User: How does this nanobody sit on its target, a SapC family protein from Halomonas?

Target: MPTPLVLSPKECQGKTWQPPVDLSFATNKALLPLHAGELAKAAASMPIALVKEGHEWHLVGVCGLQPGHNLFVREGKWLGNYQPQWLATWPFEVMPVGDKTLVTFDRDSGLLSAEEGEPFFDSEDKPAPALEAVLATLKASHAKQQTTRQAIAALARARSSLLGLMRCRNSSASPFPACT

Starting design: EVQLVESGGGLVQAGDSLRLSCTASGRTSSIYSMAWFRQAPGKEREFVSVIDFLFDSTDYADSVRGRFSISADSAKNTVYLQMNSLKPEDTAVYYCAVGTSFALPREEVEEYMKHWGQGTQVTVSS

Predicted complex (target, then binder):
């Protein structure tokens, strides 16, 4: 597992990044994470599933019929009526570590640059405009993802036999389990 | 042009509670964190607590963990420090500070604070 870049002014010194130019990064992602707040819109466009990773269930949109395929992405464009919010925040993620909540950037995204991209932080250590836009989306979805996690966990405890949904395996090429 | 107004300091007895508040005004759209520091006479200023407005994530100095609680009303750009079980060692001037960065390790918080309040005195008698 690659070591993510933790977003802080110190860790981002001398680094820039380029926002994705299109959705080509999602062409091989059969499952995309969702939170409950986007469920109604997502369900109108794609199958919805609960998948188990470790001891936790996750709400996902099913975008492909097998691992490594996404039927909603073609030539870098989203073909569905609803775009999951996760697509707007890649390659950033929220990472809980003990009592802290960090924001991380995927070093293997291909979007990290030494000199030719957007700064992460400006000269005043404030998030630069491109990062600020991503942070606003991460903030909004994080609260809803926490509520979603709690709701699914409570349902699993109360109705474990009813959550015998499609069994899924983790793929090494994806942070999310793939359904089989 | 961020202005910070602290309030709530005072003289209390050991074991008492006190609540500090700090309100930021002016150009507050760039504030991602607010923190409390304190300075006792003859000592260096030390970190007390921080709250990150991005996720309401908190951190505390070990000397106050479990006794102090930081919270925020981000709609009002206000942070609170609830101080319980106060000790004479907590006697200090308490400073509010704001920063433009988020998710900082506690040892880096002071370096990235951009604006500081004037401080409010807290005195805990034995």
């Amino acid at each position: 597992m690659p070591t993510p870049l933790v977003l802080s002014p110190k860790e981002c010194q001398g680094k820039t990044w380029q926002p994705p130019v299109d959705l080509s990064f999602a062409t091989n992602k059969a499952l995309l994470p969702l939170h409950a707040g986007e469920l109604a819109k997502a369900a109108a466009s794609m199958p919805i599933a609960l998948v188990k990773e470790g001891h936790e269930w996750h709400l996902v949109g099913v975008c492909g019929l097998q691992p490594g395929h996404n039927l909603f992405v073609r030539e870098g464009k989203w073909l569905g009526n609803y775009q999951p919010q996760w697509l707007a925040t890649w390659p950033f993620e929220v990472m809980p570590v003990g009592d802290k909540t960090l924001v991380t950037f995927d070093r293997d995204s291909g979007l990290l640059s030494a000199e030719e991209g957007e700064p992460f932080f400006d000269s005043e250590d404030k998030p630069a405009p491109a990062l600020e836009a991503v942070l606003a989306t991460l903030k909004a979805s994080h609260a809803k993802q926490q509520t979603t996690r709690q709701a699914i966990a409570a349902l699993a405890r109360a109705r474990s036999s009813l959550l015998g949904l499609m069994r899924c395996r983790n793929s090494s090429a994806s942070p999310f389990p793939a359904c089989t | 042009e961020v202005q910070l107004v602290e309030s709530g300091g005072g003289l209390v007895q050991a074991g008492d509670s006190l609540r500090l508040s700090c309100t930021a005004s002016g150009r507050t759209s760039s504030i991602y964190s607010m923190a409390w520091f304190r300075q006792a006479p003859g000592k260096e200023r030390e970190f007390v607590s921080v709250i990150d407005f991005l996720f309401d994530s908190t951190d505390y100095a070990d000397s106050v963990r479990g006794r102090f609680s930081i919270s925020a009303d981000s709609a009002k750009n206000t942070v609170y420090l609830q101080m319980n079980s106060l000790k004479p060692e907590d006697t200090a001037v308490y400073y509010c500070a704001v920063g433009t960065s988020f998710a900082l390790p506690r040892e880096e918080v002071e370096e990235y604070m951009k604006h500081w309040g004037q401080g409010t005195q807290v005195t805990v008698s034995s």

Reply: All structures and binding outcomes here are computed, not measured. Numbering runs sequentially along each chain, with no antibody scheme.

The binder's Phe55, in CDR2, lies against target Val94, Thr101, Val103 and His142. Its Phe102, in CDR3, nestles among target Leu7, Val103, Phe121, Pro127 and Leu135, and its Tyr32 and Leu54 also touch that leucine. Binder Asp59, Arg65 and Lys114 form salt bridges with target Lys100, Asp99 and Asp125, respectively. Each step makes a swap in the best binder so far, the incumbent.

User: Is Thr100→Tyr, in CDR3, predicted to bind better or worse than the starting design?

Reply: Better, by prediction, and it becomes the incumbent. Threonine hydrogen-bonds to the backbone of target Glu124 and Asp125 and rests against Lys126. Tyrosine keeps only the Lys126 contact, where its ring may suit the lysine's hydrocarbon stem. Elsewhere, binder Ser30 and Tyr32 gain contacts with target Glu132, binder Glu108 pairs with target Lys10, and the binder's Arg65 bridge lapses.

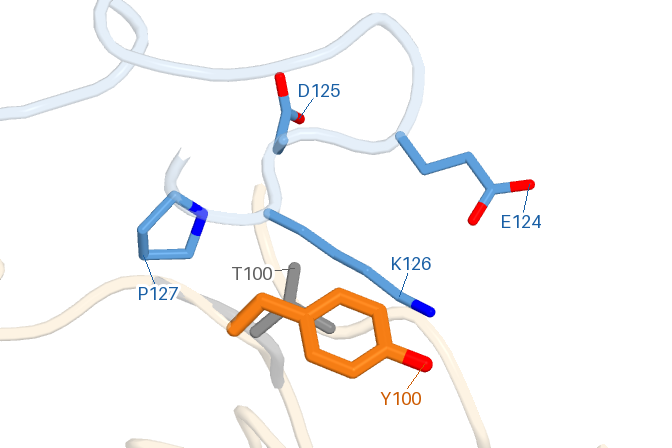
Thr100→Tyr, with the old side chain gray, the new one orange, and target Glu124, Asp125, Lys126 and Pro127 blue. The close-ups each come from a single predicted structure, whose polar contacts are dashed; the discussion ignores those that don't recur across predictions.

User: Should Lys114→Tyr, in CDR3, outperform the incumbent?

Reply: No, it is predicted to underperform badly. Lysine lies against target Asp125 and forms a salt bridge with it, which neutral tyrosine cannot do. Losing that pairing is a plausible cause, but the variant cannot be placed reliably, so its contacts are unknown.

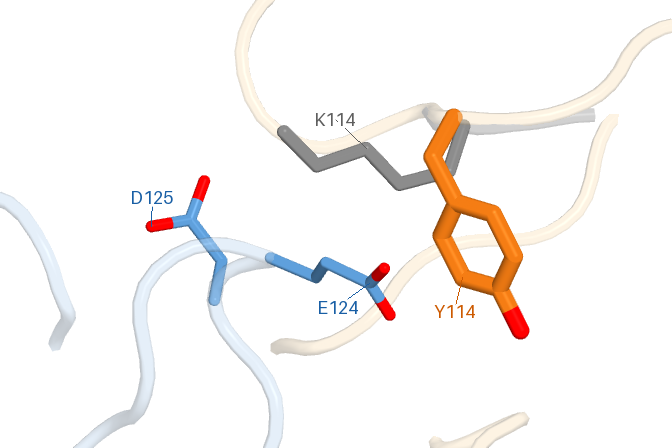
Lys114→Tyr near target Glu124 and Asp125, with the variant laid onto the earlier design's pose.

User: Is Ala103→Asp, in CDR3, worth synthesizing if I want tighter predicted binding?

Reply: Probably not; computed binding looks unchanged, so alanine stays. Both residues touch target Leu102, and aspartate adds a hydrogen bond to the backbone of target Val103. The cost of drawing a charge out of water may cancel that gain.

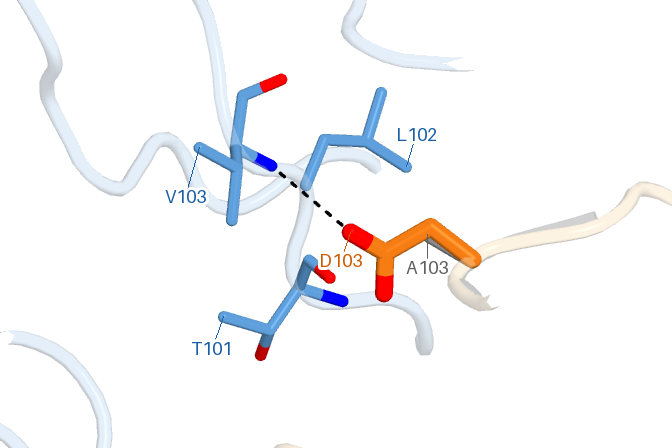
Ala103→Asp beside target Thr101, Leu102 and Val103.

User: Is Leu54→Tyr, in CDR2, expected to bind more weakly or more strongly?

Reply: Probably neither; the predictions are roughly equal, and leucine stays. In the incumbent it rests on target Leu135. Tyrosine preserves that contact, reaches target Lys139 and hydrogen-bonds to the backbone of Leu135 and Ala136. Among other shifts, binder Phe53 loses its backbone hydrogen bond to target Lys139, so gains and losses along this helix may balance.

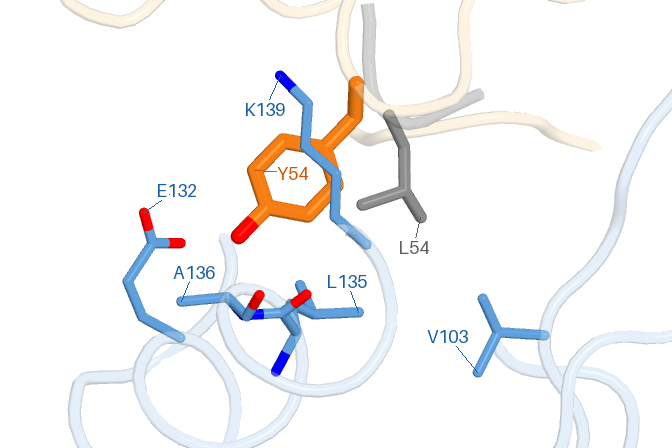
Leu54→Tyr with target Glu132, Leu135, Ala136 and Lys139.

User: Does Tyr100→Arg hurt modelled binding?

Reply: Yes, it is predicted to hurt, so tyrosine remains. Arginine still lies along target Lys126 and adds a salt bridge to Glu124, while binder Ser30, Tyr32 and Glu108 lose the contacts that arrived with tyrosine. One reading is that a positive charge beside the target's lysine costs more than the new bridge returns.

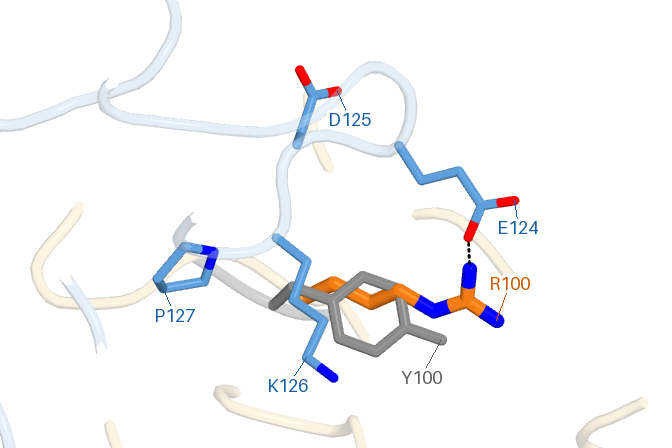
Tyr100→Arg beside target Glu124, Asp125 and Lys126.

User: Is Phe55→Asn, in CDR2, expected to keep, gain or lose binding?

Reply: It is expected to lose a great deal. Asparagine still touches target Thr101 and His142 and hydrogen-bonds to the Thr101 backbone, but it gives up the ring's contacts with target Val94 and Val103. A small polar amide probably cannot cover those greasy side chains.

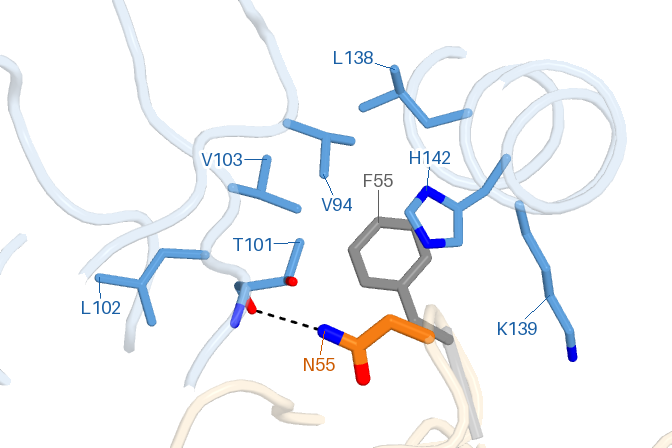
Phe55→Asn among target Val94, Thr101, Val103 and His142.

User: Would Tyr100→Met come out better or worse than the incumbent?

Reply: Neither; predicted binding is about the same, and tyrosine stays. Methionine takes over the contact with target Lys126. The surrounding contacts shift just as they do with arginine, which suggests that arginine's penalty comes from its own side chain and that those neighbouring contacts are negotiable.

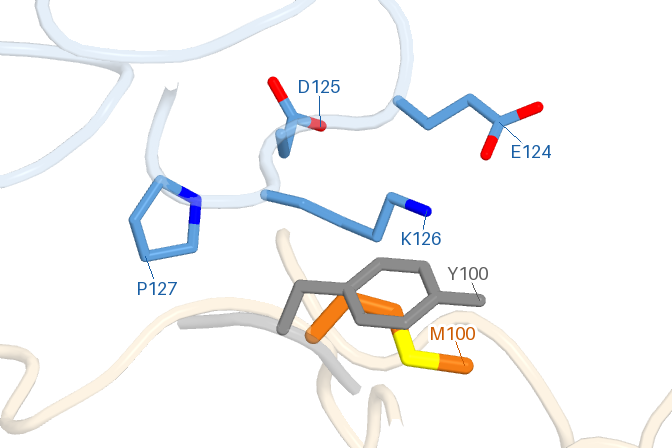
Tyr100→Met next to target Asp125, Lys126 and Pro127.

User: Does Phe102→Arg, in CDR3, outperform the incumbent?

Reply: No, its computed binding is far worse. Phenylalanine sits in a hydrophobic cluster of target Leu7, Val103, Phe121 and Leu135. With arginine the nanobody docks differently, and the new residue touches target Pro20 and Ala88 and hydrogen-bonds to the backbone of Ala88 and Trp90. The original cluster probably cannot accommodate a charge in place of the ring.

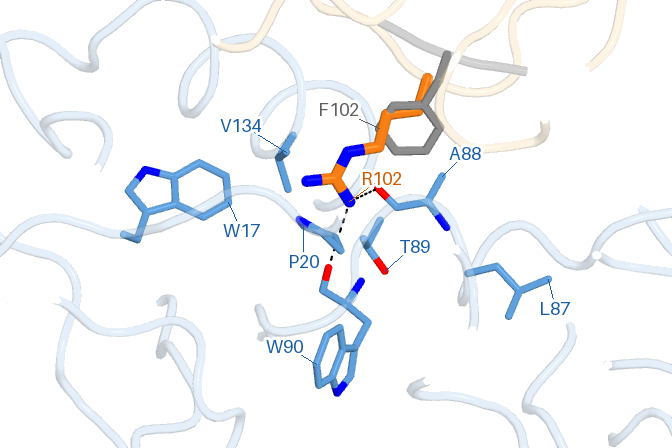
Phe102→Arg near target Pro20, Ala88 and Trp90, with the old binder laid onto the new pose.

User: Do the predictions make Ser57→Arg, in CDR2, worth synthesizing?

Reply: Probably not; modelled binding looks unchanged, so serine stays. It has no stable target contact in the incumbent, whereas arginine hydrogen-bonds to target Thr101 and the backbone of Asp99. Meanwhile binder Leu104 and Glu108 lose their links to target Lys100 and Lys10, so the swap may simply trade polar contacts.

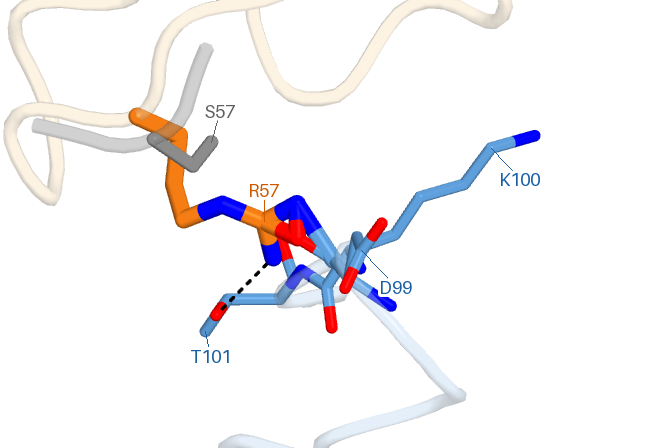
Ser57→Arg beside target Asp99, Lys100 and Thr101.

User: Would Leu54→Lys make predicted binding weaker or stronger?

Reply: Much weaker, the prediction says. Lysine keeps leucine's contact with target Leu135 and adds a salt bridge to Glu132 and a backbone hydrogen bond to Lys139. However, the losses include binder Ser30's bond to target Glu132 and binder Phe55's contact with target His142. A positive charge may sit poorly by the target's nonpolar Leu135 and positive Lys139, even with a partner available.

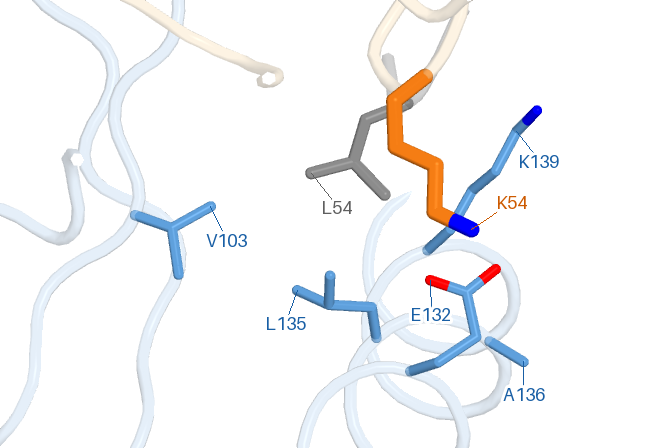
Leu54→Lys with target Glu132, Leu135 and Lys139.

User: Does Leu54→Asn hurt computed binding?

Reply: Yes, it is predicted to hurt, though less than lysine does. Where leucine presses against target Leu135, asparagine only grazes Leu135 and Lys139. With tyrosine tolerated, this position seems to need a sizeable, uncharged side chain against the helix. Leucine stays.

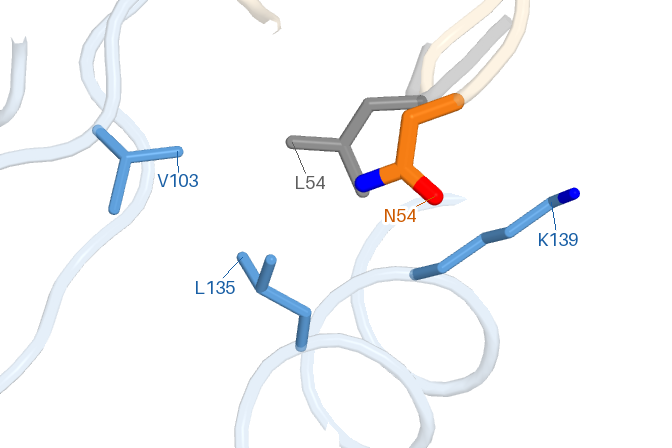
Leu54→Asn near target Val103, Leu135 and Lys139.

User: Should I expect Tyr100→Val to keep, gain or lose binding?

Reply: It is predicted to keep it, leaving the incumbent in place. Valine touches target Lys126, as tyrosine and methionine do. Because it is close in size to the original threonine, the benefit here seems to come from uncharged, nonpolar surface more than from bulk or a ring.

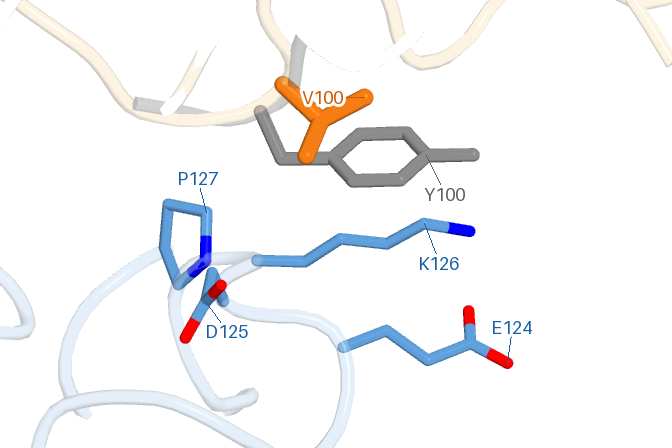
Tyr100→Val alongside target Glu124, Asp125, Lys126 and Pro127.

User: Would Arg106→Tyr, in CDR3, fare better or worse than the incumbent?

Reply: Neither; computed binding is about the same, and arginine stays. Both side chains merely brush target Lys100, which probably explains why exchanging a charge for a ring matters so little.

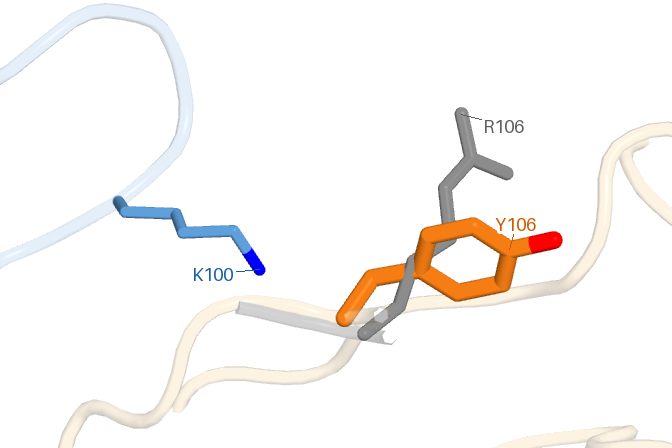
Arg106→Tyr near target Lys100.

User: Does Tyr112→Gln, in CDR3, outperform the incumbent?

Reply: No, they are predicted to perform alike, so tyrosine remains. It touches target Pro9 and Asp125 and hydrogen-bonds to the backbone of Lys10, while glutamine keeps only Pro9. The lost contacts may be worth little, or may be offset by changes such as the restored bridge from binder Arg65 to target Asp99.

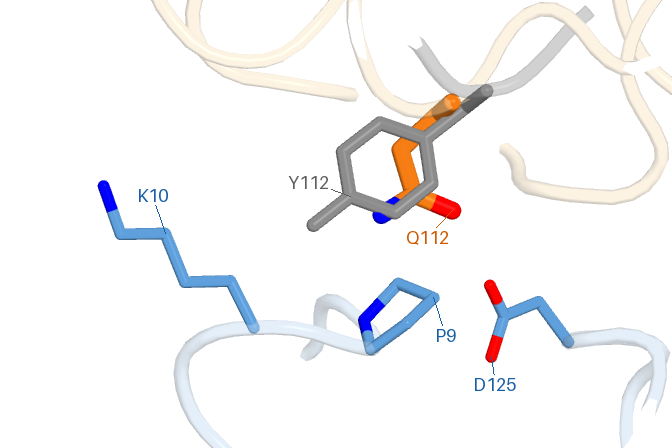
Tyr112→Gln with target Pro9, Lys10 and Asp125.

User: Is Ala103→Val worth making for tighter expected binding?

Reply: Probably not; predicted binding holds level, and alanine stays. Valine meets target Leu102 just as alanine does and finds no new partner. Binder Tyr32 lets go of target Glu132, and binder Leu104 loses its backbone bond to target Lys100, with no evident net cost.

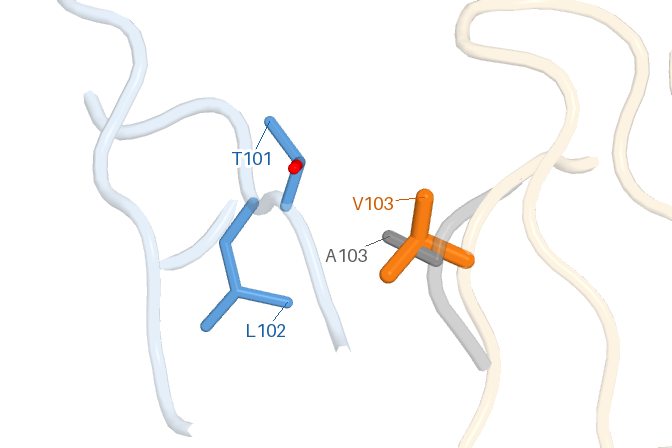
Ala103→Val beside target Thr101 and Leu102.

User: Is Ala103→Thr predicted to bind more weakly or more strongly?

Reply: Probably neither; it is modelled as roughly equal and is not adopted. Threonine keeps alanine's contact with target Leu102, its hydroxyl makes no hydrogen bond to the target, and nothing else shifts.

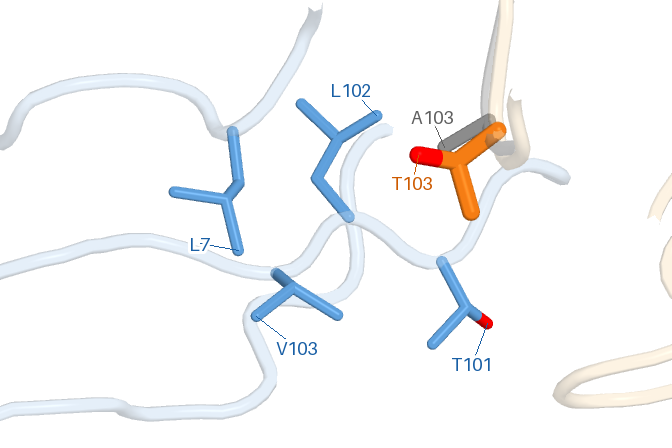
Ala103→Thr among target Leu7, Thr101, Leu102 and Val103.

User: Does Ala103→Leu hurt modelled binding?

Reply: No, it is predicted to help, and this variant becomes the incumbent. Leucine has the same partner as alanine, target Leu102. Binder Asp56 gains a salt bridge to target Lys139, while binder Leu104 and Glu108 lose their polar links. Leucine's longer nonpolar reach may cover Leu102 better than alanine, valine, threonine or aspartate can, though the contacts alone do not settle the cause.

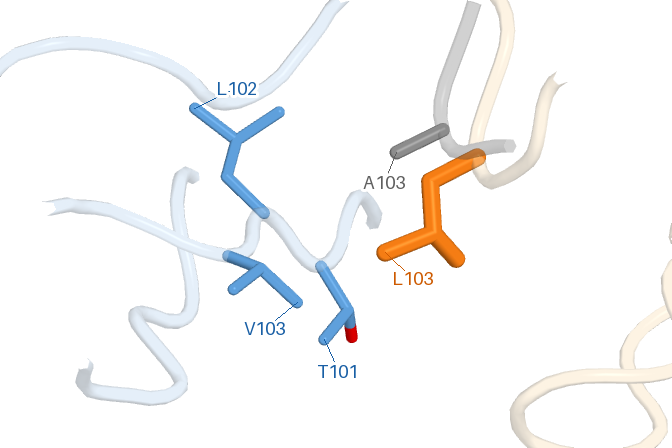
Ala103→Leu next to target Thr101, Leu102 and Val103.

User: Is Glu107→Asp, in CDR3, expected to keep, gain or lose binding?

Reply: It is expected to keep it, and glutamate stays. Neither acid has a lasting contact with the target, so shortening the side chain plausibly matters little. The bridge from binder Glu108 to target Lys10 returns without a clear benefit.

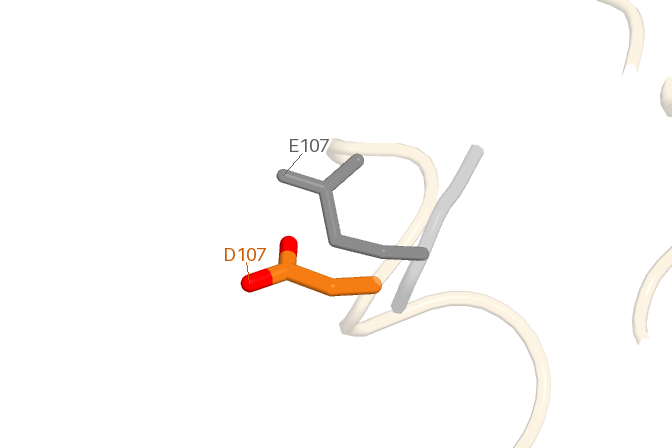
Glu107→Asp, with no target residue close enough to be drawn.

User: Which design comes out best overall?

Reply: The one carrying Thr100→Tyr + Ala103→Leu. It is predicted to bind far better than the start, and its interface is modelled with confidence.

Final design: EVQLVESGGGLVQAGDSLRLSCTASGRTSSIYSMAWFRQAPGKEREFVSVIDFLFDSTDYADSVRGRFSISADSAKNTVYLQMNSLKPEDTAVYYCAVGYSFLLPREEVEEYMKHWGQGTQVTVSS

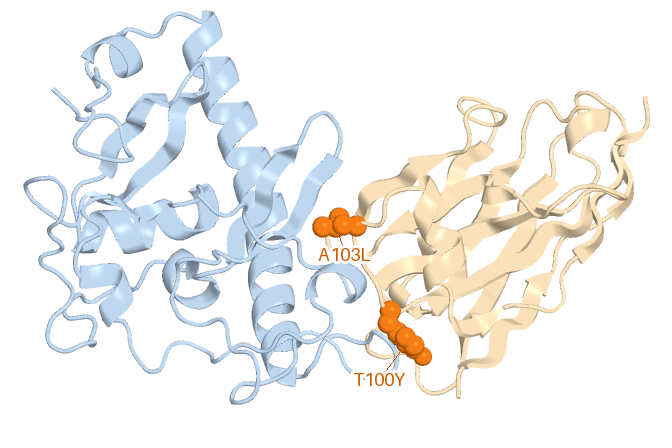
The whole final complex, with the target pale blue, the binder pale orange, and the side chains from Thr100→Tyr + Ala103→Leu as orange spheres.

User: What does this target want from a binder?

Reply: The predictions favor two aromatic anchors: binder Phe55 against the target's Val94, Val103 and His142, and binder Phe102 among its Leu7, Val103, Phe121 and Leu135. They also favor keeping binder Lys114 opposite target Asp125.

Around those, they favor uncharged packing. That means leucine or tyrosine at binder position 54 against target Leu135, and tyrosine, methionine or valine at binder position 100 along target Lys126. At binder position 103, against target Leu102, leucine is the only replacement tried that improves computed binding. Binder positions 57, 106, 107 and 112 each tolerate the one swap tried there.

The predictions argue against trading either anchor for a polar or charged residue, replacing the binder's Lys114 with tyrosine, placing a positive charge at its position 54 or 100, or shrinking its Leu54 to asparagine. No swap whose new residue adds a hydrogen bond or salt bridge comes out ahead, so they favor covering this target's nonpolar surface over adding polar links.